# Filling a Greasy Groove with a Charged Rim: A Helical Binder for ATP Synthase Subunit Delta

The target is ATP synthase subunit delta from a member of the Bacteroidota, possibly a single domain of it. The site poses a mixed chemical problem. Its middle is oily and aromatic, which calls for nonpolar side chains, but acidic, basic and amide groups sit among the oily ones, and a buried polar group left without a partner is costly. The binder, a small protein of 74 residues, meets the site with two helices.

Nobody measured binding here: the structures, and the effects ascribed to each edit, all came out of a prediction model.

Target sequence: MNESQISVRYAKALFQSAAEQHLLDDVYKDMEVLTSTCKLEDFLYMLVVPTLQPSQKIRLVRGIFEKNISKLSLSMIFLVIKNKRESFLPGIARNFKDLYRKEKGISIASLITAQQVDESEMDGIRKLIKKAYNSEVELTTAVDGDVIGGFILTIEDMRYDASVASNLKKLKKQLLQTSIEK

Starting design: MSRRLLRIFLEKERVFAERAERIRRNPDPSDEELEEGARDVRRDRRRFQDRAIDEFIERFRRYFEEKRRRRRRR

Predicted structure:
């Protein structure tokens, strides 16, 4: 079984258990905490270092997370460590968050611009995406100088490239066409 | 600051590995002397590891506390 299949299996088991206990929202927040903590190089190294025994890694994780995440999420982390699969924890968290977003109908959108976008323009883009996809939107933004004018908007698997001096009207038209075809 | 604890841990782990190797290279050890030396290194290494874990726990507890303060000040 490859690494992605193992991460999916743990994430699905946690998702089912969290759903049954009405803890999906709590565990989603825990997976965001776990993801951000695993980006800290010293934490990730200590978590996966082979010279520590599982009991020592469990004590480390308990001390760090016991007051910061739910018992259900902590129990999953203990199980993963006991099975010597702690290196999969970032993948497990990512897969759980994907399952959660799918269950809650949350669309992920990314906006890359050559220049900073003001709040009015961001609100307009959020509203268009919400209307086109009939879902809540997690919109992230970035400024990339390599974008030659305009913007790049990615929604799910769809990419809207307005790198010519196009404006919000062109994006609005493309989103309306997507909504109609659905 | 976060990499300081990791560097200290890695340096000490290297020292324990060297101590274990020196014990195995003893030219005329009895089997009992080899086993006693190996047990001493394992004991000392475990004690160090447990202290290091306590320091990492404290470091990350402070990390989460600082994160809470920054959210409240916004």
């Amino acid at each position: 079984m490859n690494e992605s299949q193992i991460s999916v299996r743990y994430a699905k088991a946690l998702f089912q258990s969290a759903a049954e206990q009405h803890l999906l929202d709590d565990v989603y927040k825990d997976m965001e905490v776990l993801t951000s903590t695993c980006k800290l190089e010293d934490f990730l190294y200590m978590l996966v270092v082979p010279t520590l025994q599982p009991s020592q890694k469990i004590r480390l994780v308990r001390g760090i997370f016991e007051k910061n995440i739910s018992k259900l999420s902590l129990s999953m982390i203990f199980l993963v460590i006991k099975n010597k699969r702690e290196s999969f924890l970032p993948g497990i968290a990512r897969n759980f968050k994907d399952l959660y977003r799918k269950e809650k109908g949350i669309s992920i959108a990314s906006l890359i611009t050559a220049q900073q976008v003001d709040e009015s323009e961001m609100d307009g883009i959020r509203k268009l995406i919400k209307k086109a996809y009939n879902s809540e939107v997690e919109l992230t933004t970035a400024v990339d100088g390599d974008v030659i004018g305009g913007f790049i908007l990615t929604i799910e698997d769809m990419r809207y490239d307005a790198s010519v001096a196009s404006n919000l009207k062109k994006l609005k038209k493309q989103l309306l066409q997507t909504s109609i075809e659905k | 600051m976060s990499r300081r604890l990791l560097r200290i841990f890695l340096e000490k782990e290297r020292v324990f590995a060297e101590r274990a190797e020196r014990i195995r290279r003893n030219p005329d050890p009895s089997d009992e002397e080899l086993e006693e030396g190996a047990r001493d290194v394992r004991r000392d290494r475990r004690r160090f590891q447990d202290r290091a874990i306590d320091e990492f726990i404290e470091r990350f507890r402070r990390y989460f506390e600082e994160k809470r303060r920054r959210r409240r000040r916004r």

On the target, Leu40, Phe43, Tyr45, Met46, Leu60 and Ile64 supply most of the oily surface, while Asp42, Gln56 and Arg59 supply polarity and charge. Each candidate below was compared with the incumbent, meaning the best design up to that point.

## Leu6 and Ile53, one from each helix

The first candidate carried L6M/I53V. In the starting design, binder Leu6 on helix 1 packed on the target's Asp42 and Tyr45, and Ile53 on helix 2 packed on Gln56, Arg59 and Leu60. Introducing L6M/I53V was predicted to lower binding to the target, so the incumbent stayed. Met6 exchanged Asp42 for Met46, and Val53 no longer reached Gln56. The smaller valine probably filled its place less well, though the two edits were not separated.

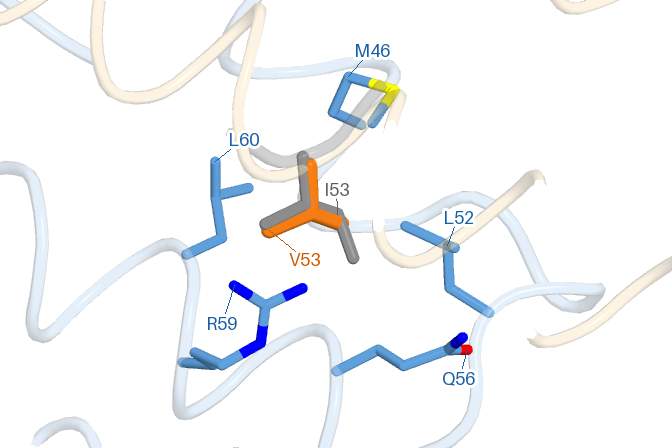
Close-up of I53V, with the old side chain in gray, the new one in orange and target residues Met46, Leu52, Gln56, Arg59 and Leu60 in blue. In every panel, a dashed line is a polar contact in that particular model; the discussion ignores those that don't recur across predictions.

The next candidate was L6Y/Q49T/I53R. Besides the contacts of Leu6 and Ile53, it altered Gln49, whose side chain hydrogen-bonded to Gln56 and to the backbone of Thr51 and packed on Leu52. L6Y/Q49T/I53R appeared to impair predicted binding severely, and the incumbent was kept. The model no longer placed the binder reliably, so no new contacts could be read. A plausible contributor was Arg53, which set a positive charge where an oily side chain had lain beside the target's own Arg59.

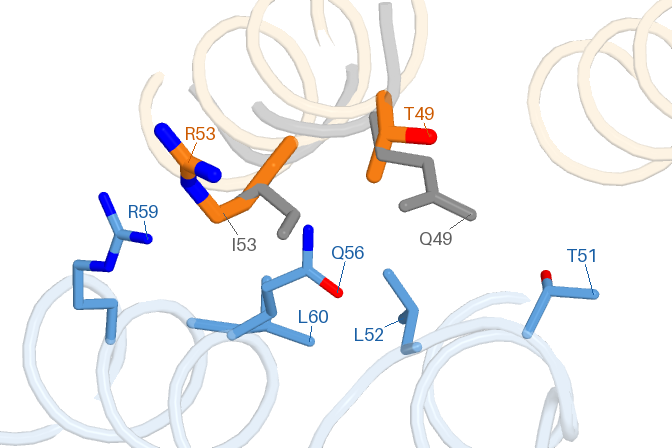
Close-up of I53R and Q49T, with target residues Thr51, Leu52, Gln56, Arg59 and Leu60.

## The helix 2 face: Asp50, Asp54, Phe56 and Phe60

D54P/F56N/F60Y changed three residues of helix 2. Asp54 had formed a salt bridge with the target's Arg59, Phe56 had packed on Met46, and Phe60 had packed on Leu40, Asp42, Phe43 and Ile64. Compared with the incumbent, D54P/F56N/F60Y was predicted to reduce affinity for the target drastically, and it was set aside. Again the model found no dependable placement. Asn56 put a polar amide in place of an aromatic ring, which may have hurt, but the trial could not apportion the loss.

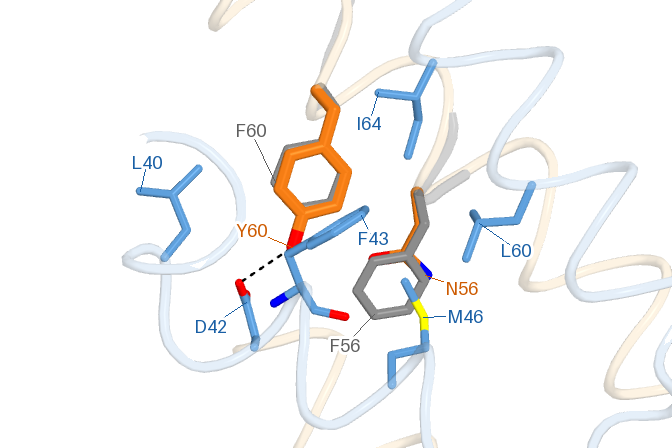
Close-up of F60Y and F56N, with target residues Leu40, Asp42, Phe43, Met46, Leu60 and Ile64.

M1P/D50N came next. Met1 had no steady contact with the target, whereas Asp50 met Arg59 twice, through a salt bridge and through a hydrogen bond from its backbone. Should M1P/D50N be made, the model expected recognition of the target to continue essentially unaltered; the incumbent was retained. Pro1 now packed on Leu40. Asn50 gave up the charge but hydrogen-bonded to Gln56 and Arg59 and kept its backbone bond, which may be why little was lost.

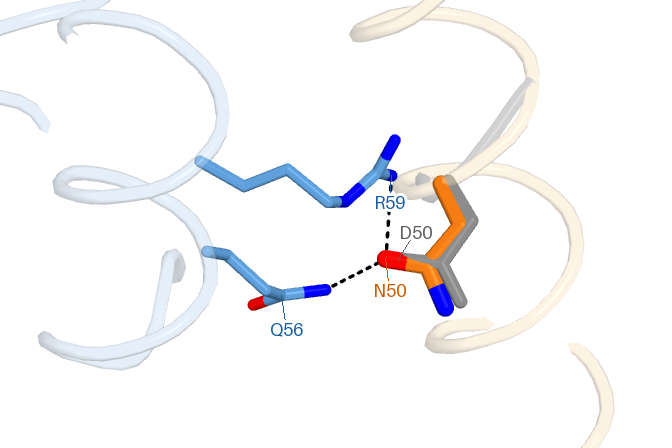
Close-up of D50N, with target residues Gln56 and Arg59.

F9Y/F56W/F60N altered three aromatic residues. Phe9 and Phe56 both packed on the target's Met46, and Phe60 covered Leu40, Asp42, Phe43 and Ile64. Introducing F9Y/F56W/F60N was predicted to lower binding to the target, leaving the incumbent in place. Tyr9 stayed on Met46, and Trp56 spread over Leu40, Phe43, Met46, Leu60 and Ile64. Asn60, however, kept only a glancing touch on Leu40. The likeliest reading is that the wider tryptophan did not make up for the ring missing at 60.

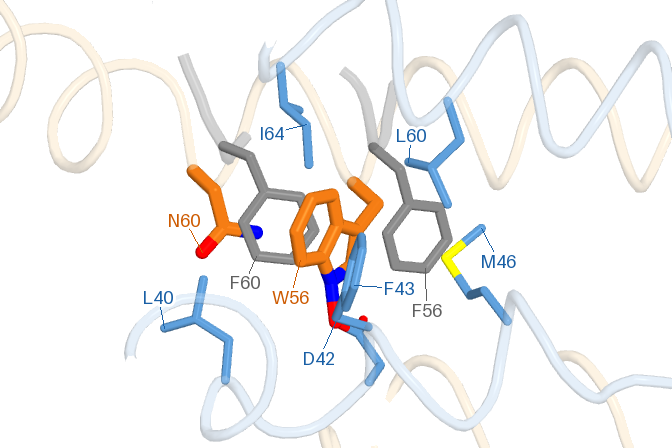
Close-up of F56W and F60N, with target residues Leu40, Asp42, Phe43, Met46, Leu60 and Ile64.

## From Glu13 to Lys67, and back to the centre

E13N/I57F/K67Y touched both helices. Glu13 hydrogen-bonded to the target's Thr51, Ile57 packed on Leu60 and Gly63, and Lys67 hydrogen-bonded to Ser36. E13N/I57F/K67Y appeared to impair predicted binding severely, and the incumbent stood. With no trustworthy placement, the new side chains had no contacts to report. Phenylalanine is bulkier than isoleucine and may have been too large beside Gly63, but either of the other edits could also have contributed.

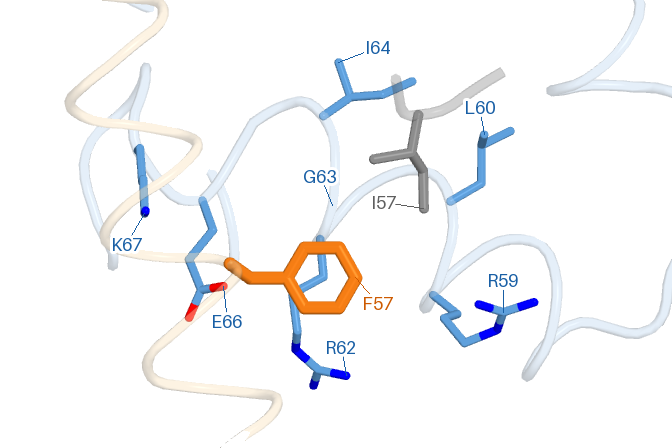
Close-up of I57F, the variant laid onto the earlier design's pose, with target residues Arg59, Leu60, Arg62, Gly63, Ile64, Glu66 and Lys67.

L6F/D54S/F60W enlarged two oily residues and removed a charge. The old side chains were Leu6 on Asp42 and Tyr45, Asp54 paired with Arg59, and Phe60 on Leu40, Asp42, Phe43 and Ile64. Compared with the incumbent, L6F/D54S/F60W was predicted to reduce affinity for the target, and it was not carried forward. Phe6 added Met46 and Val49 to its contacts, Ser54 kept a hydrogen bond to Arg59, and Trp60 exchanged Asp42 for Thr37. This list does not explain the decline; it shows only that more contacts need not mean stronger predicted binding.

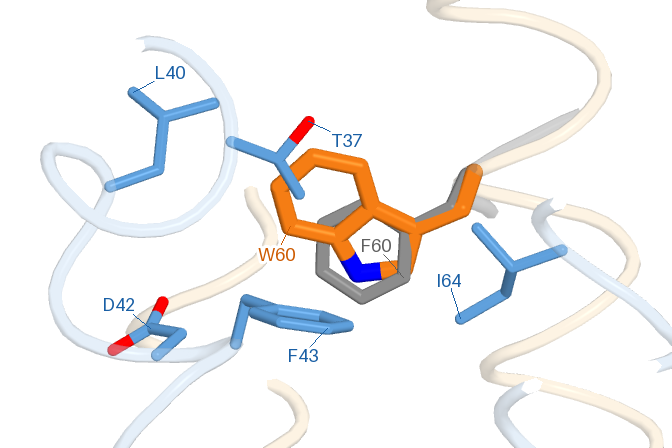
Close-up of F60W, with target residues Thr37, Leu40, Asp42, Phe43 and Ile64.

S2Q/F60M/F64I followed. Ser2 only brushed Asp42, Phe60 sat on its usual four residues, and Phe64 packed on Val33, Ile64, Phe65 and Asn68. Should S2Q/F60M/F64I be made, the model expected recognition of the target to deteriorate, and the incumbent remained. Gln2 packed on Asp42, and Phe56 gained Phe43 and Ile64. But Met60 kept only Leu40 and Ile64, and the binder's Ile64 kept only Phe65 and Asn68. Losing two aromatic rings beside an oily, partly aromatic surface is a reasonable explanation.

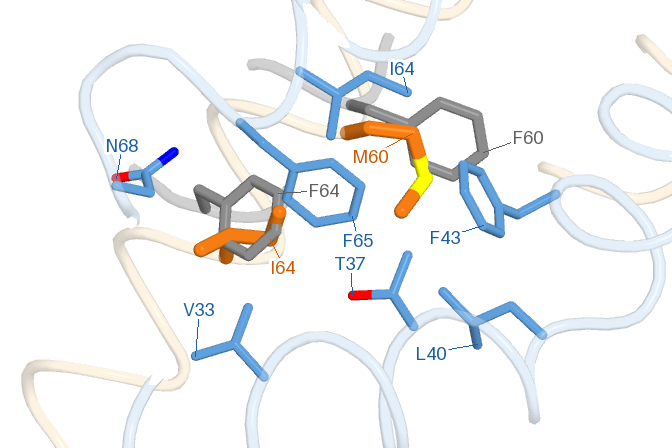
Close-up of F64I and F60M, with target residues Val33, Thr37, Leu40, Phe43, Ile64, Phe65 and Asn68.

## The polar partners around Arg59

R45Q/D50N/R61Q removed three charges. Arg45 lay loosely against Thr51, Asp50 bound Arg59 as before, and the side chain of Arg61 hydrogen-bonded to the backbone of Gly63. Introducing R45Q/D50N/R61Q was predicted to leave binding to the target essentially intact, and the incumbent was kept. Gln45 was as loose as the arginine, Asn50 again bonded to Gln56 and Arg59, and Gln61 preserved the bond to Gly63. Neutral amides can still hydrogen-bond, which probably accounts for the small effect.

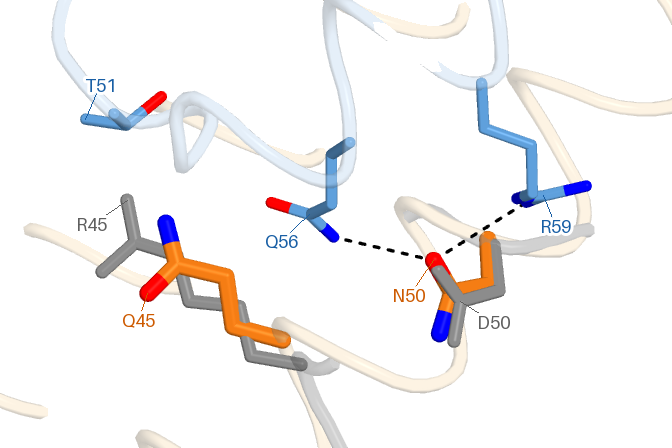
Close-up of D50N and R45Q, with target residues Thr51, Gln56 and Arg59.

S2G/R14A/D54P combined a faint contact with Asp42 at Ser2, a residue with no steady contact at Arg14, and the salt bridge from Asp54 to Arg59. S2G/R14A/D54P appeared to have little effect on predicted binding, so the incumbent held its place. Gly2 still brushed Asp42, Ala14 touched nothing steadily, Pro54 packed on Arg59, and Phe9 gained Tyr45. Asp50 still offered Arg59 a negative charge, which may have softened the loss of Asp54.

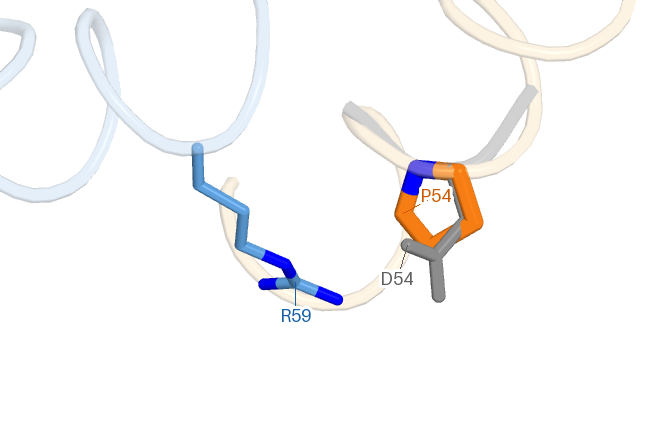
Close-up of D54P, with target residue Arg59.

R46K/F56P/K67V returned to Phe56 and its packing on Met46. Arg46 had packed on Gln56, and Lys67 had hydrogen-bonded to Ser36. Compared with the incumbent, R46K/F56P/K67V was predicted to reduce affinity for the target drastically, and it was dropped. The model could not settle the complex. Pro56 took away an aromatic ring, the most likely source of trouble, since R46K at least preserved the charge; the edits were not tested apart.

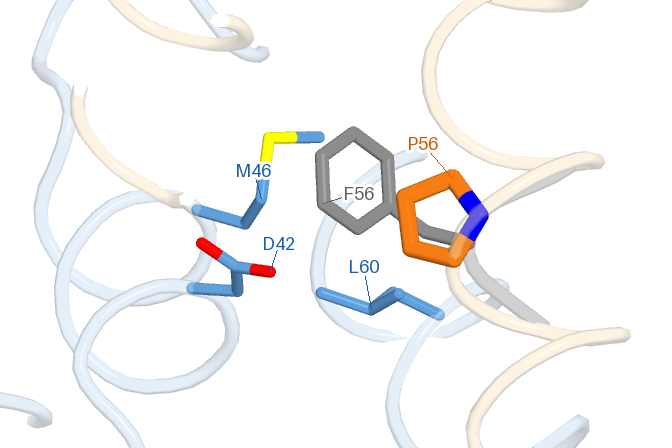
Close-up of F56P, with target residues Asp42, Met46 and Leu60.

## Position 60 and the binder's first residue

M1P/L34K/F60Y joined two edits at residues without steady contacts, Met1 and Leu34, to one at Phe60, which packed on Leu40, Asp42, Phe43 and Ile64. Should M1P/L34K/F60Y be made, the model expected recognition of the target to improve, and this candidate became the new incumbent. Tyr60 kept all four contacts, added Thr37, and hydrogen-bonded to Asp42 and to the backbone of Phe43. Pro1 packed on Leu40, while Lys34 touched nothing steadily. The tyrosine hydroxyl, which gives an aromatic ring a polar end, is the likeliest source of the gain, though it was not isolated.

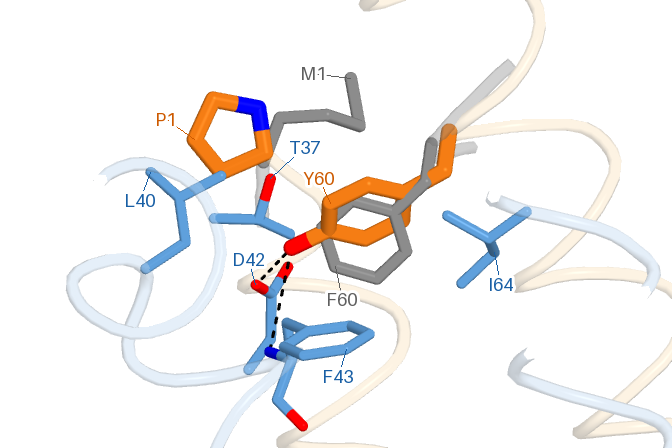
Close-up of F60Y and M1P, with target residues Thr37, Leu40, Asp42, Phe43 and Ile64.

I53R/Y60Q was built on that new incumbent. Ile53 packed on Gln56, Arg59 and Leu60, and Tyr60 had the contacts just described. Introducing I53R/Y60Q was predicted to lower binding to the target severely, and the incumbent stayed. No reliable placement emerged. Arginine at 53 again brought positive charge toward Arg59, while Gln60 removed the ring; both probably mattered, in unknown proportion.

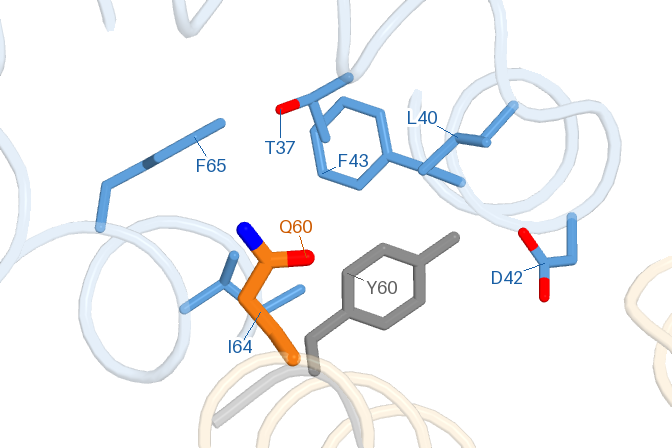
Close-up of Y60Q, the variant laid onto the earlier design's pose, with target residues Thr37, Leu40, Asp42, Phe43, Ile64 and Phe65.

## Tyr45 and the oily side of helix 2

L6Q/R45M changed Leu6, now packed on Glu41, Asp42 and Tyr45, and Arg45, packed on Thr51. L6Q/R45M appeared to impair predicted binding, and the incumbent was retained. Gln6 kept only Tyr45, and Met45 had no steady contact. Ser2 lost its backbone hydrogen bond to Asp42 and Tyr60 its bond to the backbone of Phe43, although Glu13 and Phe56 gained some packing. A polar amide suits the ring of Tyr45 less well than leucine does, a probable part of the cause.

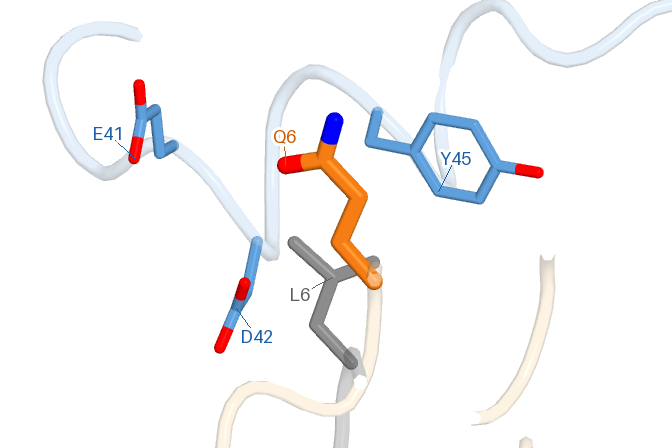
Close-up of L6Q, with target residues Glu41, Asp42 and Tyr45.

D50Y/I53V/I57P altered one polar and two oily residues. Asp50 bonded to Gln56 and Arg59, Ile53 packed on Gln56, Arg59 and Leu60, and Ile57 packed on Leu60 and Gly63. Compared with the incumbent, D50Y/I53V/I57P was predicted to reduce affinity for the target drastically, and it went no further. The model gave no dependable complex. Tyr50 lacked the negative charge that had faced Arg59, and both oily side chains shrank, so the cause remains shared.

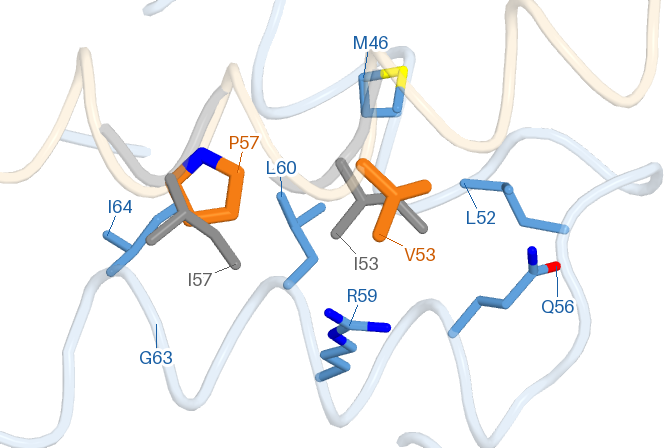
Close-up of I53V and I57P, with target residues Met46, Leu52, Gln56, Arg59, Leu60, Gly63 and Ile64.

## The N-terminal turn beside Asp42

S2G/R3E concerned two neighbours whose backbones each hydrogen-bonded to the target's Asp42. Should S2G/R3E be made, the model expected recognition of the target to improve, and the candidate became the incumbent. Both backbone bonds survived. Phe9 exchanged Tyr45 for Leu52, and Arg45 lost Thr51. Glu3 placed a negative charge near that of Asp42, which would ordinarily be unfavorable, so the contacts do not explain the gain.

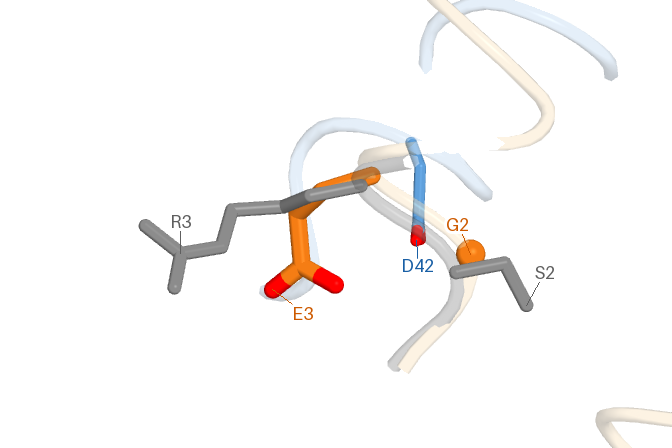
Close-up of R3E and S2G, with target residue Asp42.

L6F/R61Q tested Leu6, on Asp42 and Tyr45, together with Arg61, whose side chain bonded to the backbone of Gly63. Introducing L6F/R61Q was predicted to lower binding to the target, and the incumbent remained. Gln61 kept its bond. Phe6 packed on Tyr45, Met46 and Val49, and Phe9 gained Val49, but Glu3 lost its backbone bond to Asp42, Leu10 its packing on Tyr45, and Tyr60 its packing on Asp42. The bulkier ring probably disturbed its neighbours.

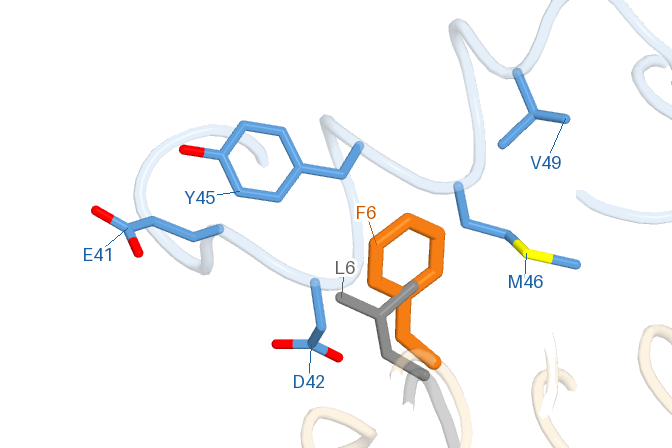
Close-up of L6F, with target residues Glu41, Asp42, Tyr45, Met46 and Val49.

## The final design

The overall best was therefore the S2G/R3E candidate, which also carried M1P/L34K/F60Y. It was predicted to bind far better than the starting design.

Final design: PGERLLRIFLEKERVFAERAERIRRNPDPSDEEKEEGARDVRRDRRRFQDRAIDEFIERYRRYFEEKRRRRRRR

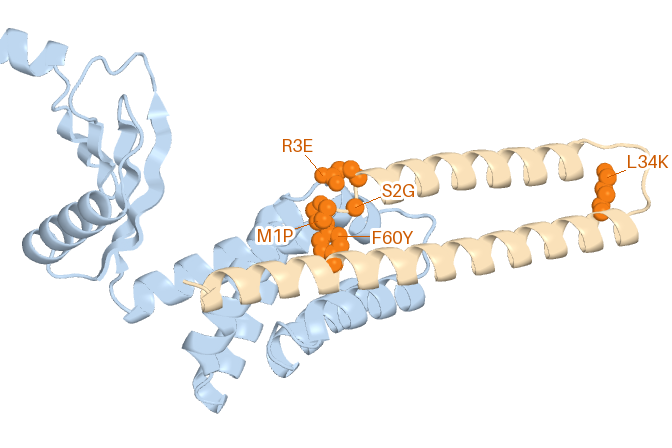
The whole final complex, with the target in pale blue, the binder in pale orange and the side chains that differ from the start as orange spheres.

## What this target wants from a binder

The predictions favor an oily helix 2 face with a few well-placed polar groups. Position 60 suited tyrosine, whose ring covers Leu40, Phe43 and Ile64 while its hydroxyl can meet Asp42; asparagine, methionine, tryptophan and glutamine there all came in weaker candidates. Position 56 favored phenylalanine, and losing its aromaticity accompanied collapse both times. Position 53 favored isoleucine: valine came with losses, and arginine with severe ones. Isoleucine at 57 and phenylalanine at 64 also looked worth keeping, on thinner evidence.

On helix 1, leucine at position 6 suited Tyr45 best; methionine, phenylalanine, tyrosine and glutamine all appeared in weaker candidates. Toward Arg59, position 50 accepted aspartate or asparagine, while position 54 gave mixed results. Glutamine could replace arginine at 61 without losing the bond to Gly63. Proline, glycine and glutamate at positions 1 to 3 were compatible with the best prediction, though the benefit of glutamate remains unexplained.

What the predictions advise against is positive charge at 53, loss of the aromatic ring at 56 or 60, and extra bulk at 6. Most edits arrived in company, so these are preferences to test singly, not settled rules.